# Fitting a nanobody to a RelE/ParE family toxin

The surface covered by this nanobody was a largely helical face of a type II toxin-antitoxin system RelE/ParE family toxin from Alphaproteobacteria. It mixed hydrophobic side chains with acidic and basic ones. No binding measurements were used here; every structure and outcome is a prediction.

Target sequence: MWTVLYYNDRVRREIEEWPVGIYADFLRLVEWLEAEGLDLRMPHSRAMSGGLFELRCKGPEGIGRAFYCTQVGRELVILHSIVKKSQATPDRDLKLARRRLKEVQS

Starting nanobody: EVQLVESGGGLVQPGGSLTLSCAASGFTVSSYAMAWYRQAPGKKRELVAYISSRGTTVYMKSVKGRFTISRDNAKNSVYLQMNSLRAEDTAVYYCAAYDRRDMDEYWGQGTLVTVSS

Here is the predicted structure of the unmutated complex.
């Protein structure tokens, strides 16, 4: 069983402010993450090289992405999140997630 | 086999209260995330309330403070307590269950709530 943590309180609060249907999907997928960890895969999670993963949330209001990584001790850290209108992840958000990944891995 | 049966819908005056029930069979509600959706004529189905398998609740903004989702494990049921009802709450209400292993969704047939003076 995996423990899900947040990079900081701001990441947690930003996800909690997602449109309600997307946030409910995030909560559902987090329970799946806690059970399955790295075995969770497409269409719900995507590996993005370098130990970065993307949790793929959706609701009637649109789509959400939560970027996460793993740590020793069966910990998953949510690094960054976005709500977007398309499937593509903006480069700036990916760069932020990877910067935080390096901080957590160090 | 999974079944969800909603009940408790009816006609109610604005400002009134109503309790919807969702009786489940074929699974244990304590092991599943559960939700109430609603759909008014000509509108898209929308999430009203959600309860995770661990009891975390989420509500749409227009019902927060007025509606409460809960579960009763002894009766294998989920409830939606609806208070301070408004005309815009008129809809068919659906119970849903989410199987996190298969990521399947299960739905009831719906119960009609009409809020009218």
């Amino acid at each position: 069983m995996w423990t899900v943590l947040y990079y900081n309180d701001r990441v947690r609060r930003e996800i909690e402010e997602w449109p309600v249907g997307i946030y409910a999907d995030f909560l559902r997928l987090v329970e799946w993450l806690e059970a399955e960890g790295l075995d969770l895969r497409m269409p719900h999670s995507r590996a993005m090289s370098g130990g970065l993963f993307e949790l793929r949330c959706k609701g009637p209001e649109g789509i959400g992405r939560a970027f996460y990584c793993t740590q020793v001790g069966r910990e998953l850290v949510i690094l960054h999140s976005i709500v977007k209108k398309s499937q593509a992840t903006p480069d700036r958000d990916l760069k932020l997630a990877r910067r935080r990944l390096k901080e957590v891995q160090s | 086999e999974v079944q969800l049966v909603e009940s408790g819908g009816g006609l109610v005056q604005p400002g009134g209260s109503l309790t919807l029930s969702c009786a489940a069979s074929g699974f244990t509600v304590s092991s599943y995330a559960m939700a109430w959706y609603r759909q008014a004529p000509g509108k898209k189905r929308e999430l009203v309330a959600y309860i995770s398998s661990r009891g975390t609740t989420v509500y749409m903004k227009s019902v927060k403070g007025r509606f409460t989702i809960s579960r009763d494990n002894a009766k294998n049921s989920v409830y939606l307590q609806m208070n301070s009802l408004r005309a815009e709450d008129t809809a068919v209400y659906y119970c849903a269950a989410y199987d996190r292993r298969d990521m399947d969704e299960y739905w009831g047939q719906g119960t009609l709530v009409t809020v009218s003076s």

Numbering runs sequentially along each chain and follows no antibody scheme. All mutations were in the binder, and each variant was compared with the current lead, initially the starting nanobody. In that design, CDR2 lay along the target from V20 to E34, CDR3 reached target residues including R28, W32 and H44, and framework L47 rested against target V20.

## 1. V58Y

V58, in CDR2, sat against target V20 and Y23. Its replacement by tyrosine was predicted to lower affinity, so valine stayed.

The variant could not be placed reliably on the target, leaving its contacts unknown. The aromatic ring may have been too bulky for the space that valine filled.

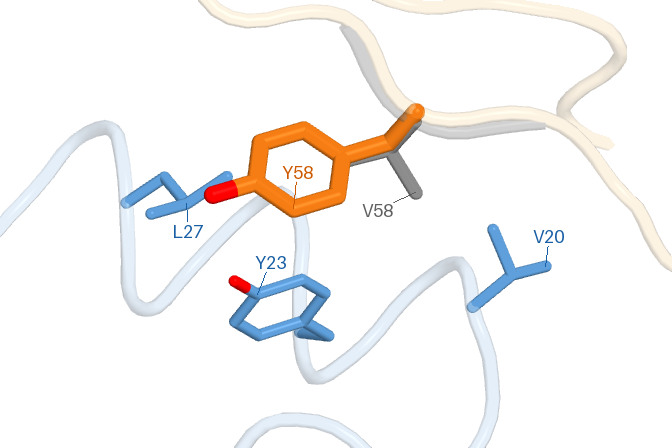
V58Y laid onto the earlier design's pose, with the old side chain gray, the new one orange, and target V20, Y23 and L27 blue. The close-ups each come from a single predicted structure, whose polar contacts are dashed; only those that persist from model to model count as bonds in the text.

## 2. S53M

S53, in CDR2, hydrogen-bonded to target E31 through both backbone and side chain. The computed change in binding for S53M was an increase, and the variant became the current lead.

Methionine lay against E31. Neighbouring binder R54 gained contact and a backbone hydrogen bond with the same glutamate, while binder L47 reached target G21. Closer packing around E31 probably outweighed the loss of the serine hydroxyl.

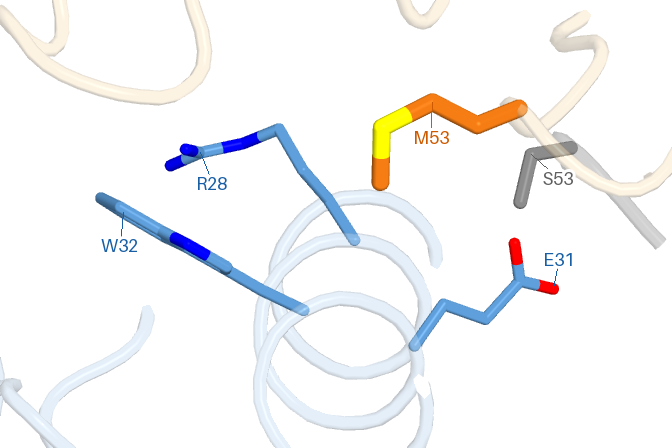
S53M beside target R28, E31 and W32.

## 3. Y50S+D99I

In the current lead, CDR2 residue Y50 touched target A24, while D99 in CDR3 had no stable target contact. When binding was modelled, Y50S+D99I bound more strongly than the current lead, and both mutations were carried forward.

S50 only grazed A24, and I99 found no lasting partner. Binder V58 gained target A24, M103 exchanged target R28 and W32 for P43, and R100 lost its packing against target E36. Removing the ring may have let the binder settle differently, but neither mutation could be credited alone.

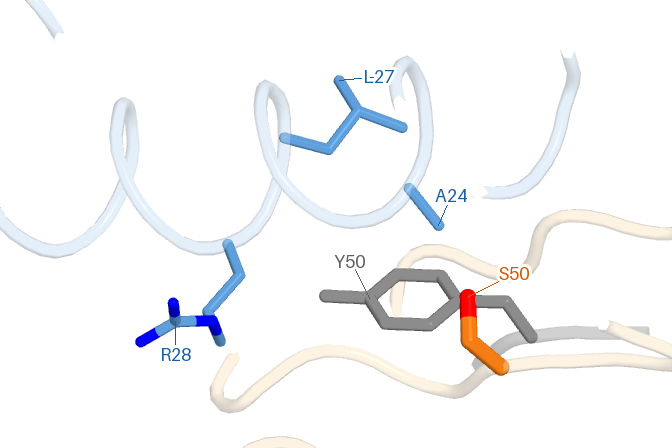
Y50S beside target A24, L27 and R28.

## 4. M53L

M53 lay against target E31 and hydrogen-bonded to it through the backbone. The leucine variant was predicted to be affinity-lowering and was set aside.

L53 scarcely reached E31, and the hydrogen bond was gone. Hydrophobicity alone seemed insufficient: flexible, unbranched methionine may have followed the glutamate's side chain better than branched leucine could.

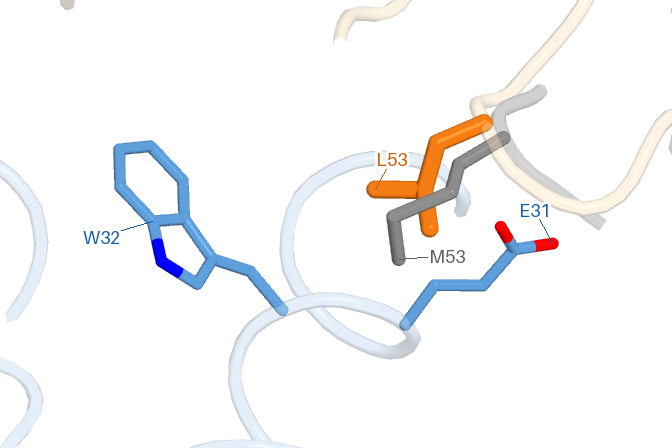
M53L beside target E31 and W32.

## 5. E105D

E105, in CDR3, made glancing contact with target K58. For E105D, the predicted change in binding was a decrease, so glutamate was retained.

D105 had no persistent target contact, and binder M103 lost target P43. Aspartate keeps the charge but is one methylene shorter, suggesting that reach toward the lysine mattered.

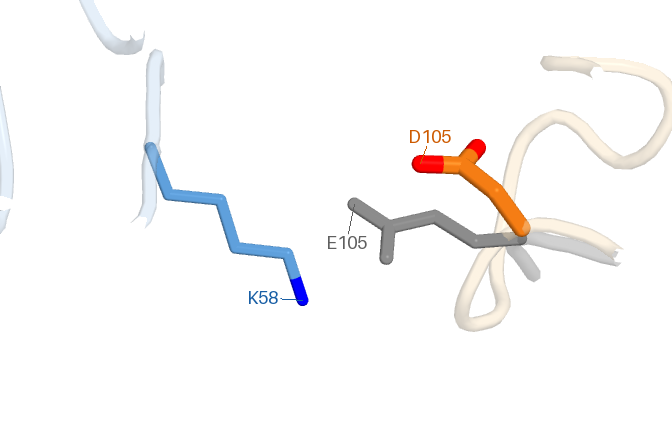
E105D near target K58.

## 6. R54D

R54, in CDR2, touched target E31 and E34, forming a backbone hydrogen bond to the first and a salt bridge to the second. In the model, R54D bound far less strongly than the current lead and was discarded.

No dependable binding arrangement emerged. The likely cause was charge reversal, which would remove the salt bridge and put a carboxylate beside the target's glutamates.

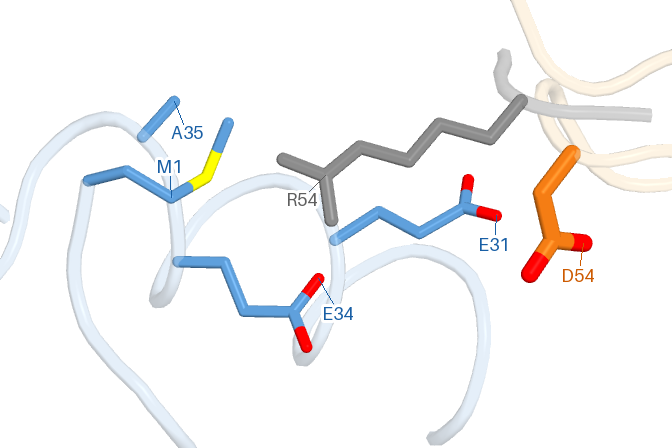
R54D with target E31, E34 and A35.

## 7. R54G+R100M

R54 engaged target E31 and E34, while R100 in CDR3 leaned on target W32 and formed a salt bridge with E36. The double variant was predicted to reduce affinity, and both arginines stayed.

G54 kept only the backbone hydrogen bond to E31, whereas M100 spread across target R28, L29, W32 and H44. This new packing apparently did not repay the losses. The missing E34 salt bridge was one plausible cost, although the mutations were not separated.

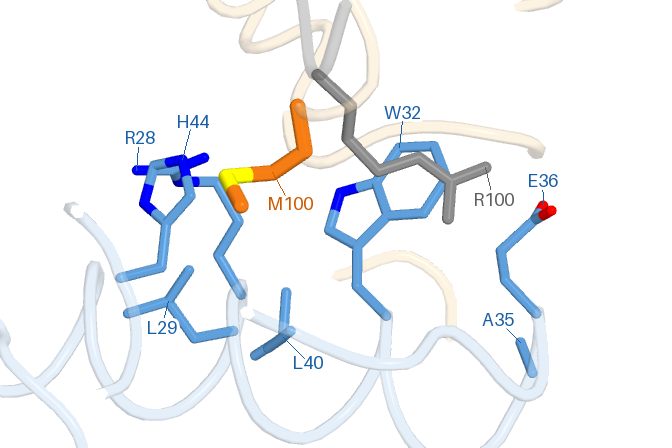
R100M among target R28, L29, W32, E36 and H44.

## 8. Y32N

The binder's Y32, in CDR1, made no sustained contact with the target. The computed effect of Y32N was a large increase in binding, making this variant the current lead.

N32 had no stable target contact either. Elsewhere, binder R100 gained target A35, and M103 gained target W32 and E36 while leaving P43. Binder R54 lost its packing against target E34 but kept the salt bridge. The smaller residue may have let CDR3 reposition, though no direct contact explained the gain.

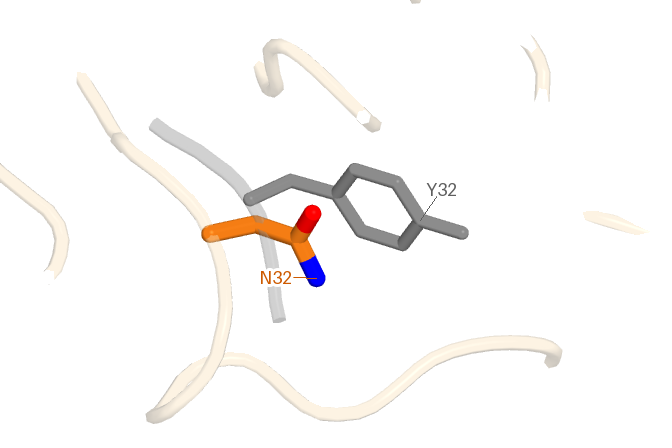
Y32N, with no target residue close enough to be drawn.

## 9. M103L

M103, in CDR3, now nestled among target W32, E36, L40 and H44, with a backbone hydrogen bond to H44. Assessed against the current lead, M103L was expected to bind less strongly and was not kept.

L103 touched only target P43, and binder R100 lost target A35. The shorter, branched side chain probably could not enter the site as methionine had.

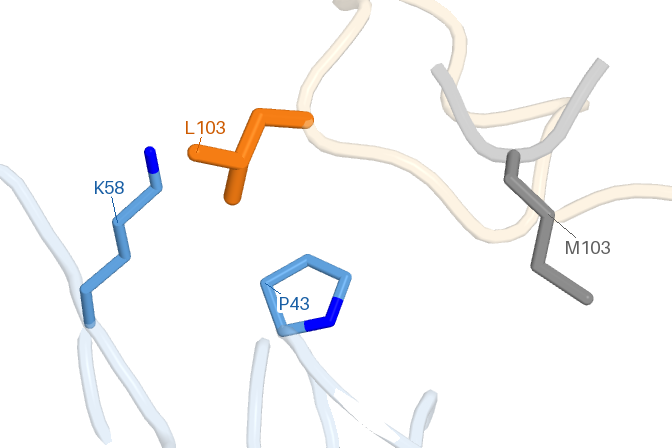
M103L with target P43 and K58, the old binder laid onto the new pose.

## 10. M103G

The same methionine, seated between target W32, E36, L40 and H44, was changed to glycine. This variant was predicted to be affinity-lowering, and the current lead stood.

G103 made no lasting target contact, and binder R100 shifted its packing from target A35 to E36. Even the backbone hydrogen bond to H44 disappeared, suggesting that the methionine side chain had helped hold the loop in place.

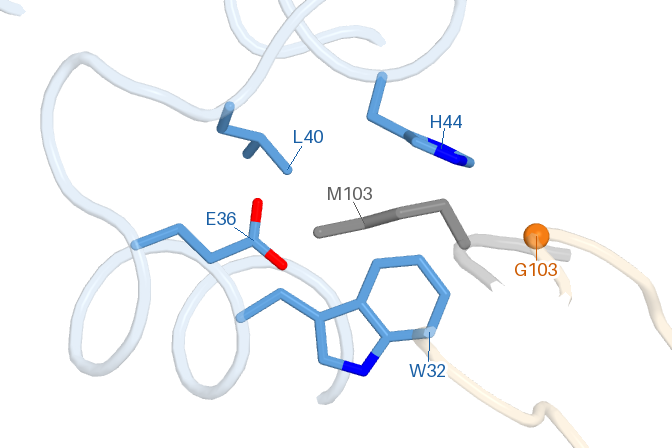
M103G with target W32, E36, L40 and H44.

## 11. Y98R+R100L

In CDR3, Y98 lay against target R28, while R100 touched target W32 and A35 and paired with E36. The modelled change in binding was a large decrease, and neither mutation was adopted.

R98 formed a salt bridge with target D25 and a hydrogen bond to the backbone of target K58, but it also pressed a positive charge against R28. L100 kept only W32, and binder M103 lost target W32, E36 and L40. Repulsion and a displaced CDR3 may have outweighed the new polar bonds.

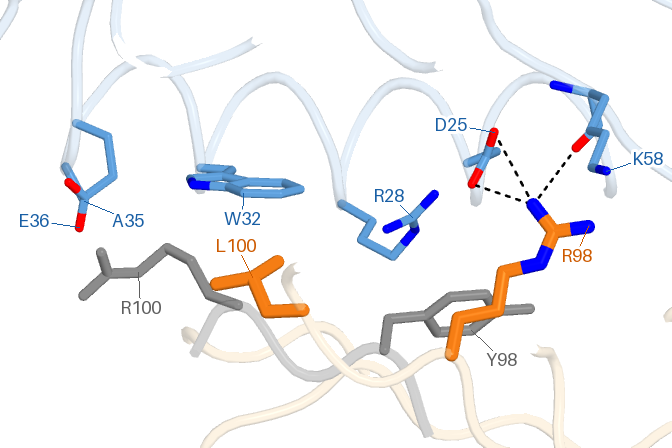
Y98R+R100L with target D25, R28, W32, A35, E36 and K58.

## 12. V58Y

V58 now contacted target Y23 and A24, so tyrosine entered a different setting from before. The variant was predicted to bind far more weakly than the current lead, and valine remained.

Again the binder could not be positioned with confidence. Losses in both backgrounds suggested limited room against this part of the helix, though there were no reliable contacts to confirm it.

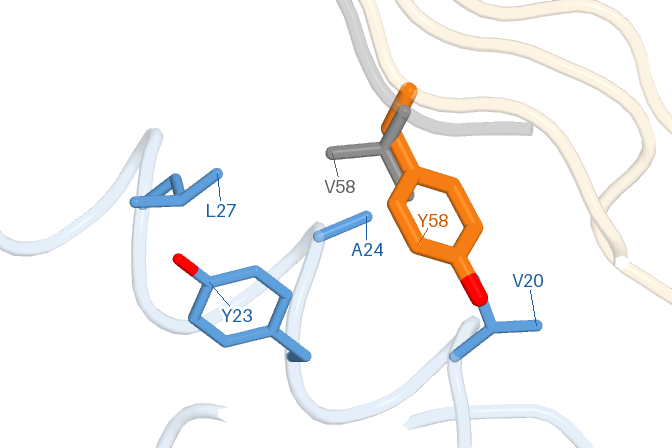
V58Y laid onto the earlier design's pose, with target V20, Y23, A24 and L27.

## 13. Y98Q

Y98, which rested on target R28, was this time mutated alone. Y98Q was predicted to lower affinity sharply and was dropped.

Q98 still touched R28 and added a hydrogen bond to it. However, binder R100 lost target A35, and M103 traded target W32 and E36 for P43. An aromatic ring offers arginine a broad face, and here it may also have supported the rest of CDR3 in a way that a hydrogen bond could not.

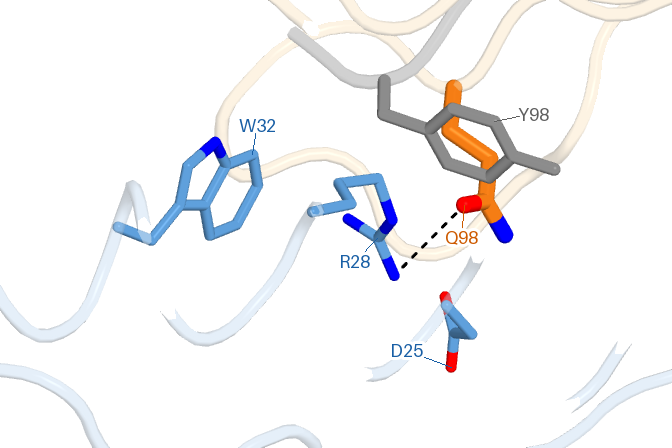
Y98Q beside target D25, R28 and W32.

## 14. R54K+R100L

R54 formed salt bridges with target E31 and E34; R100 formed one with target E36 and touched W32 and A35. Computed binding showed essentially no change, and the current lead was retained.

K54 preserved the E34 salt bridge, along with the packing and backbone hydrogen bond at E31. L100 touched only W32. Lysine thus seemed an adequate substitute, and the E36 salt bridge dispensable in this pairing. That pointed to Y98R as the likelier source of the loss in variant 11.

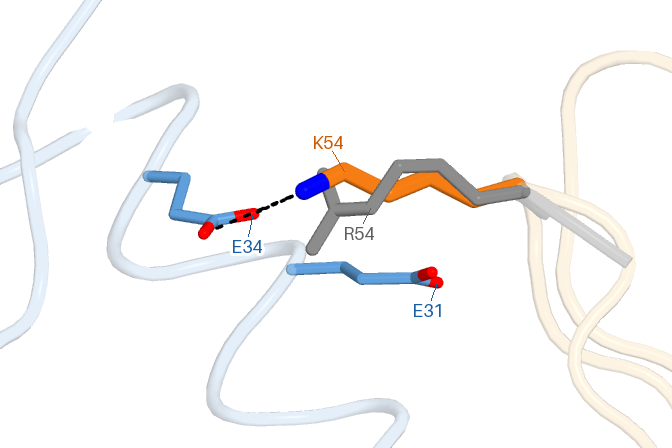
R54K beside target E31 and E34.

## 15. S50Q+Y98A

S50 lightly brushed target A24, and Y98 lay on target R28. When modelled, S50Q+Y98A bound less strongly than the current lead and was not carried forward.

Q50 contacted A24 and hydrogen-bonded to its backbone, while A98 still touched R28. Binder E105 gained a salt bridge to R28 but came near the like-charged target D25. Losing the ring was probably costly, and the new bonds may have softened the effect relative to Y98Q.

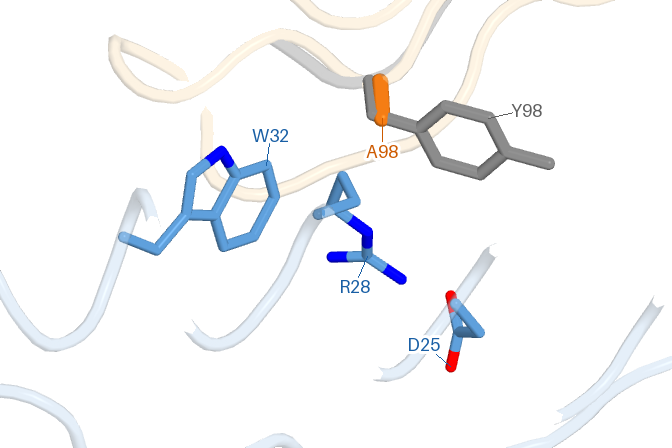
Y98A beside target D25, R28 and W32.

## 16. S50Y+M103L

S50 sat just within reach of target A24, while M103 engaged target W32, E36, L40 and H44. The pair was predicted to reduce affinity greatly, leaving the current lead in place.

Y50 contacted target A24 and L27, and L103 kept W32 and H44 without the backbone hydrogen bond. Binder V58 gained target V20, but binder A33 and R100 lost target R28 and A35, respectively. The drop exceeded that for M103L alone, suggesting that the restored tyrosine added a cost in this background.

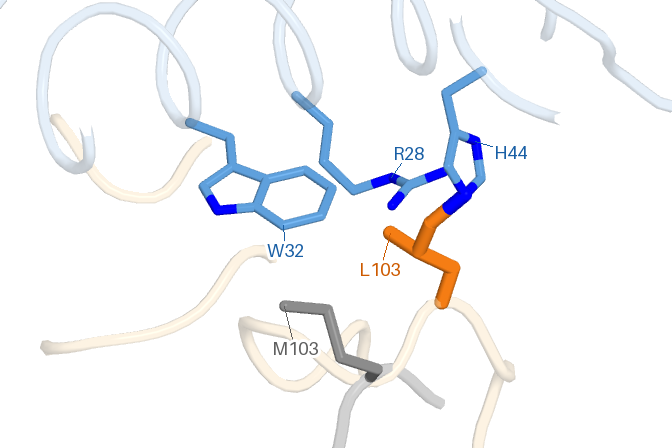
M103L with target R28, W32 and H44, the old binder laid onto the new pose.

## The resulting design

The best design carried Y32N+Y50S+S53M+D99I. It was predicted to bind far more strongly than the starting nanobody, and its interface was modelled with confidence.

Final sequence: EVQLVESGGGLVQPGGSLTLSCAASGFTVSSNAMAWYRQAPGKKRELVASISMRGTTVYMKSVKGRFTISRDNAKNSVYLQMNSLRAEDTAVYYCAAYIRRDMDEYWGQGTLVTVSS

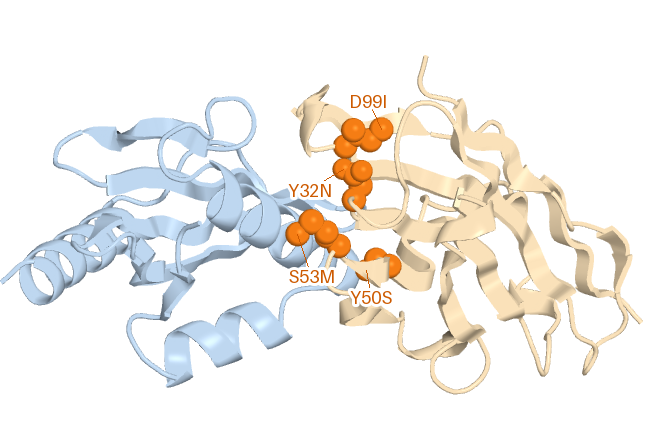
The whole final complex, with the target pale blue, the binder pale orange, and side chains that differ from the start as orange spheres.

## What this target wants from a binder

At the acidic patch of target E31 and E34, where binder S52 supplied a hydrogen bond, the predictions favored methionine at binder position 53 and a long, positive side chain at 54. In CDR3 they favored tyrosine at 98 against target R28, methionine at 103 among target W32, E36, L40 and H44, and glutamate at 105 to reach target K58. Position 100 appeared more tolerant, accepting leucine alongside R54K.

The predictions also favored compact binder residues: valine at 58, asparagine at 32 despite its lack of direct contact, and probably serine at 50, whose benefit was never separated from D99I. They argued against tyrosine at 58, an acid at 54, leucine in place of either interface methionine, and giving up the ring at 98, even in exchange for new hydrogen bonds or salt bridges.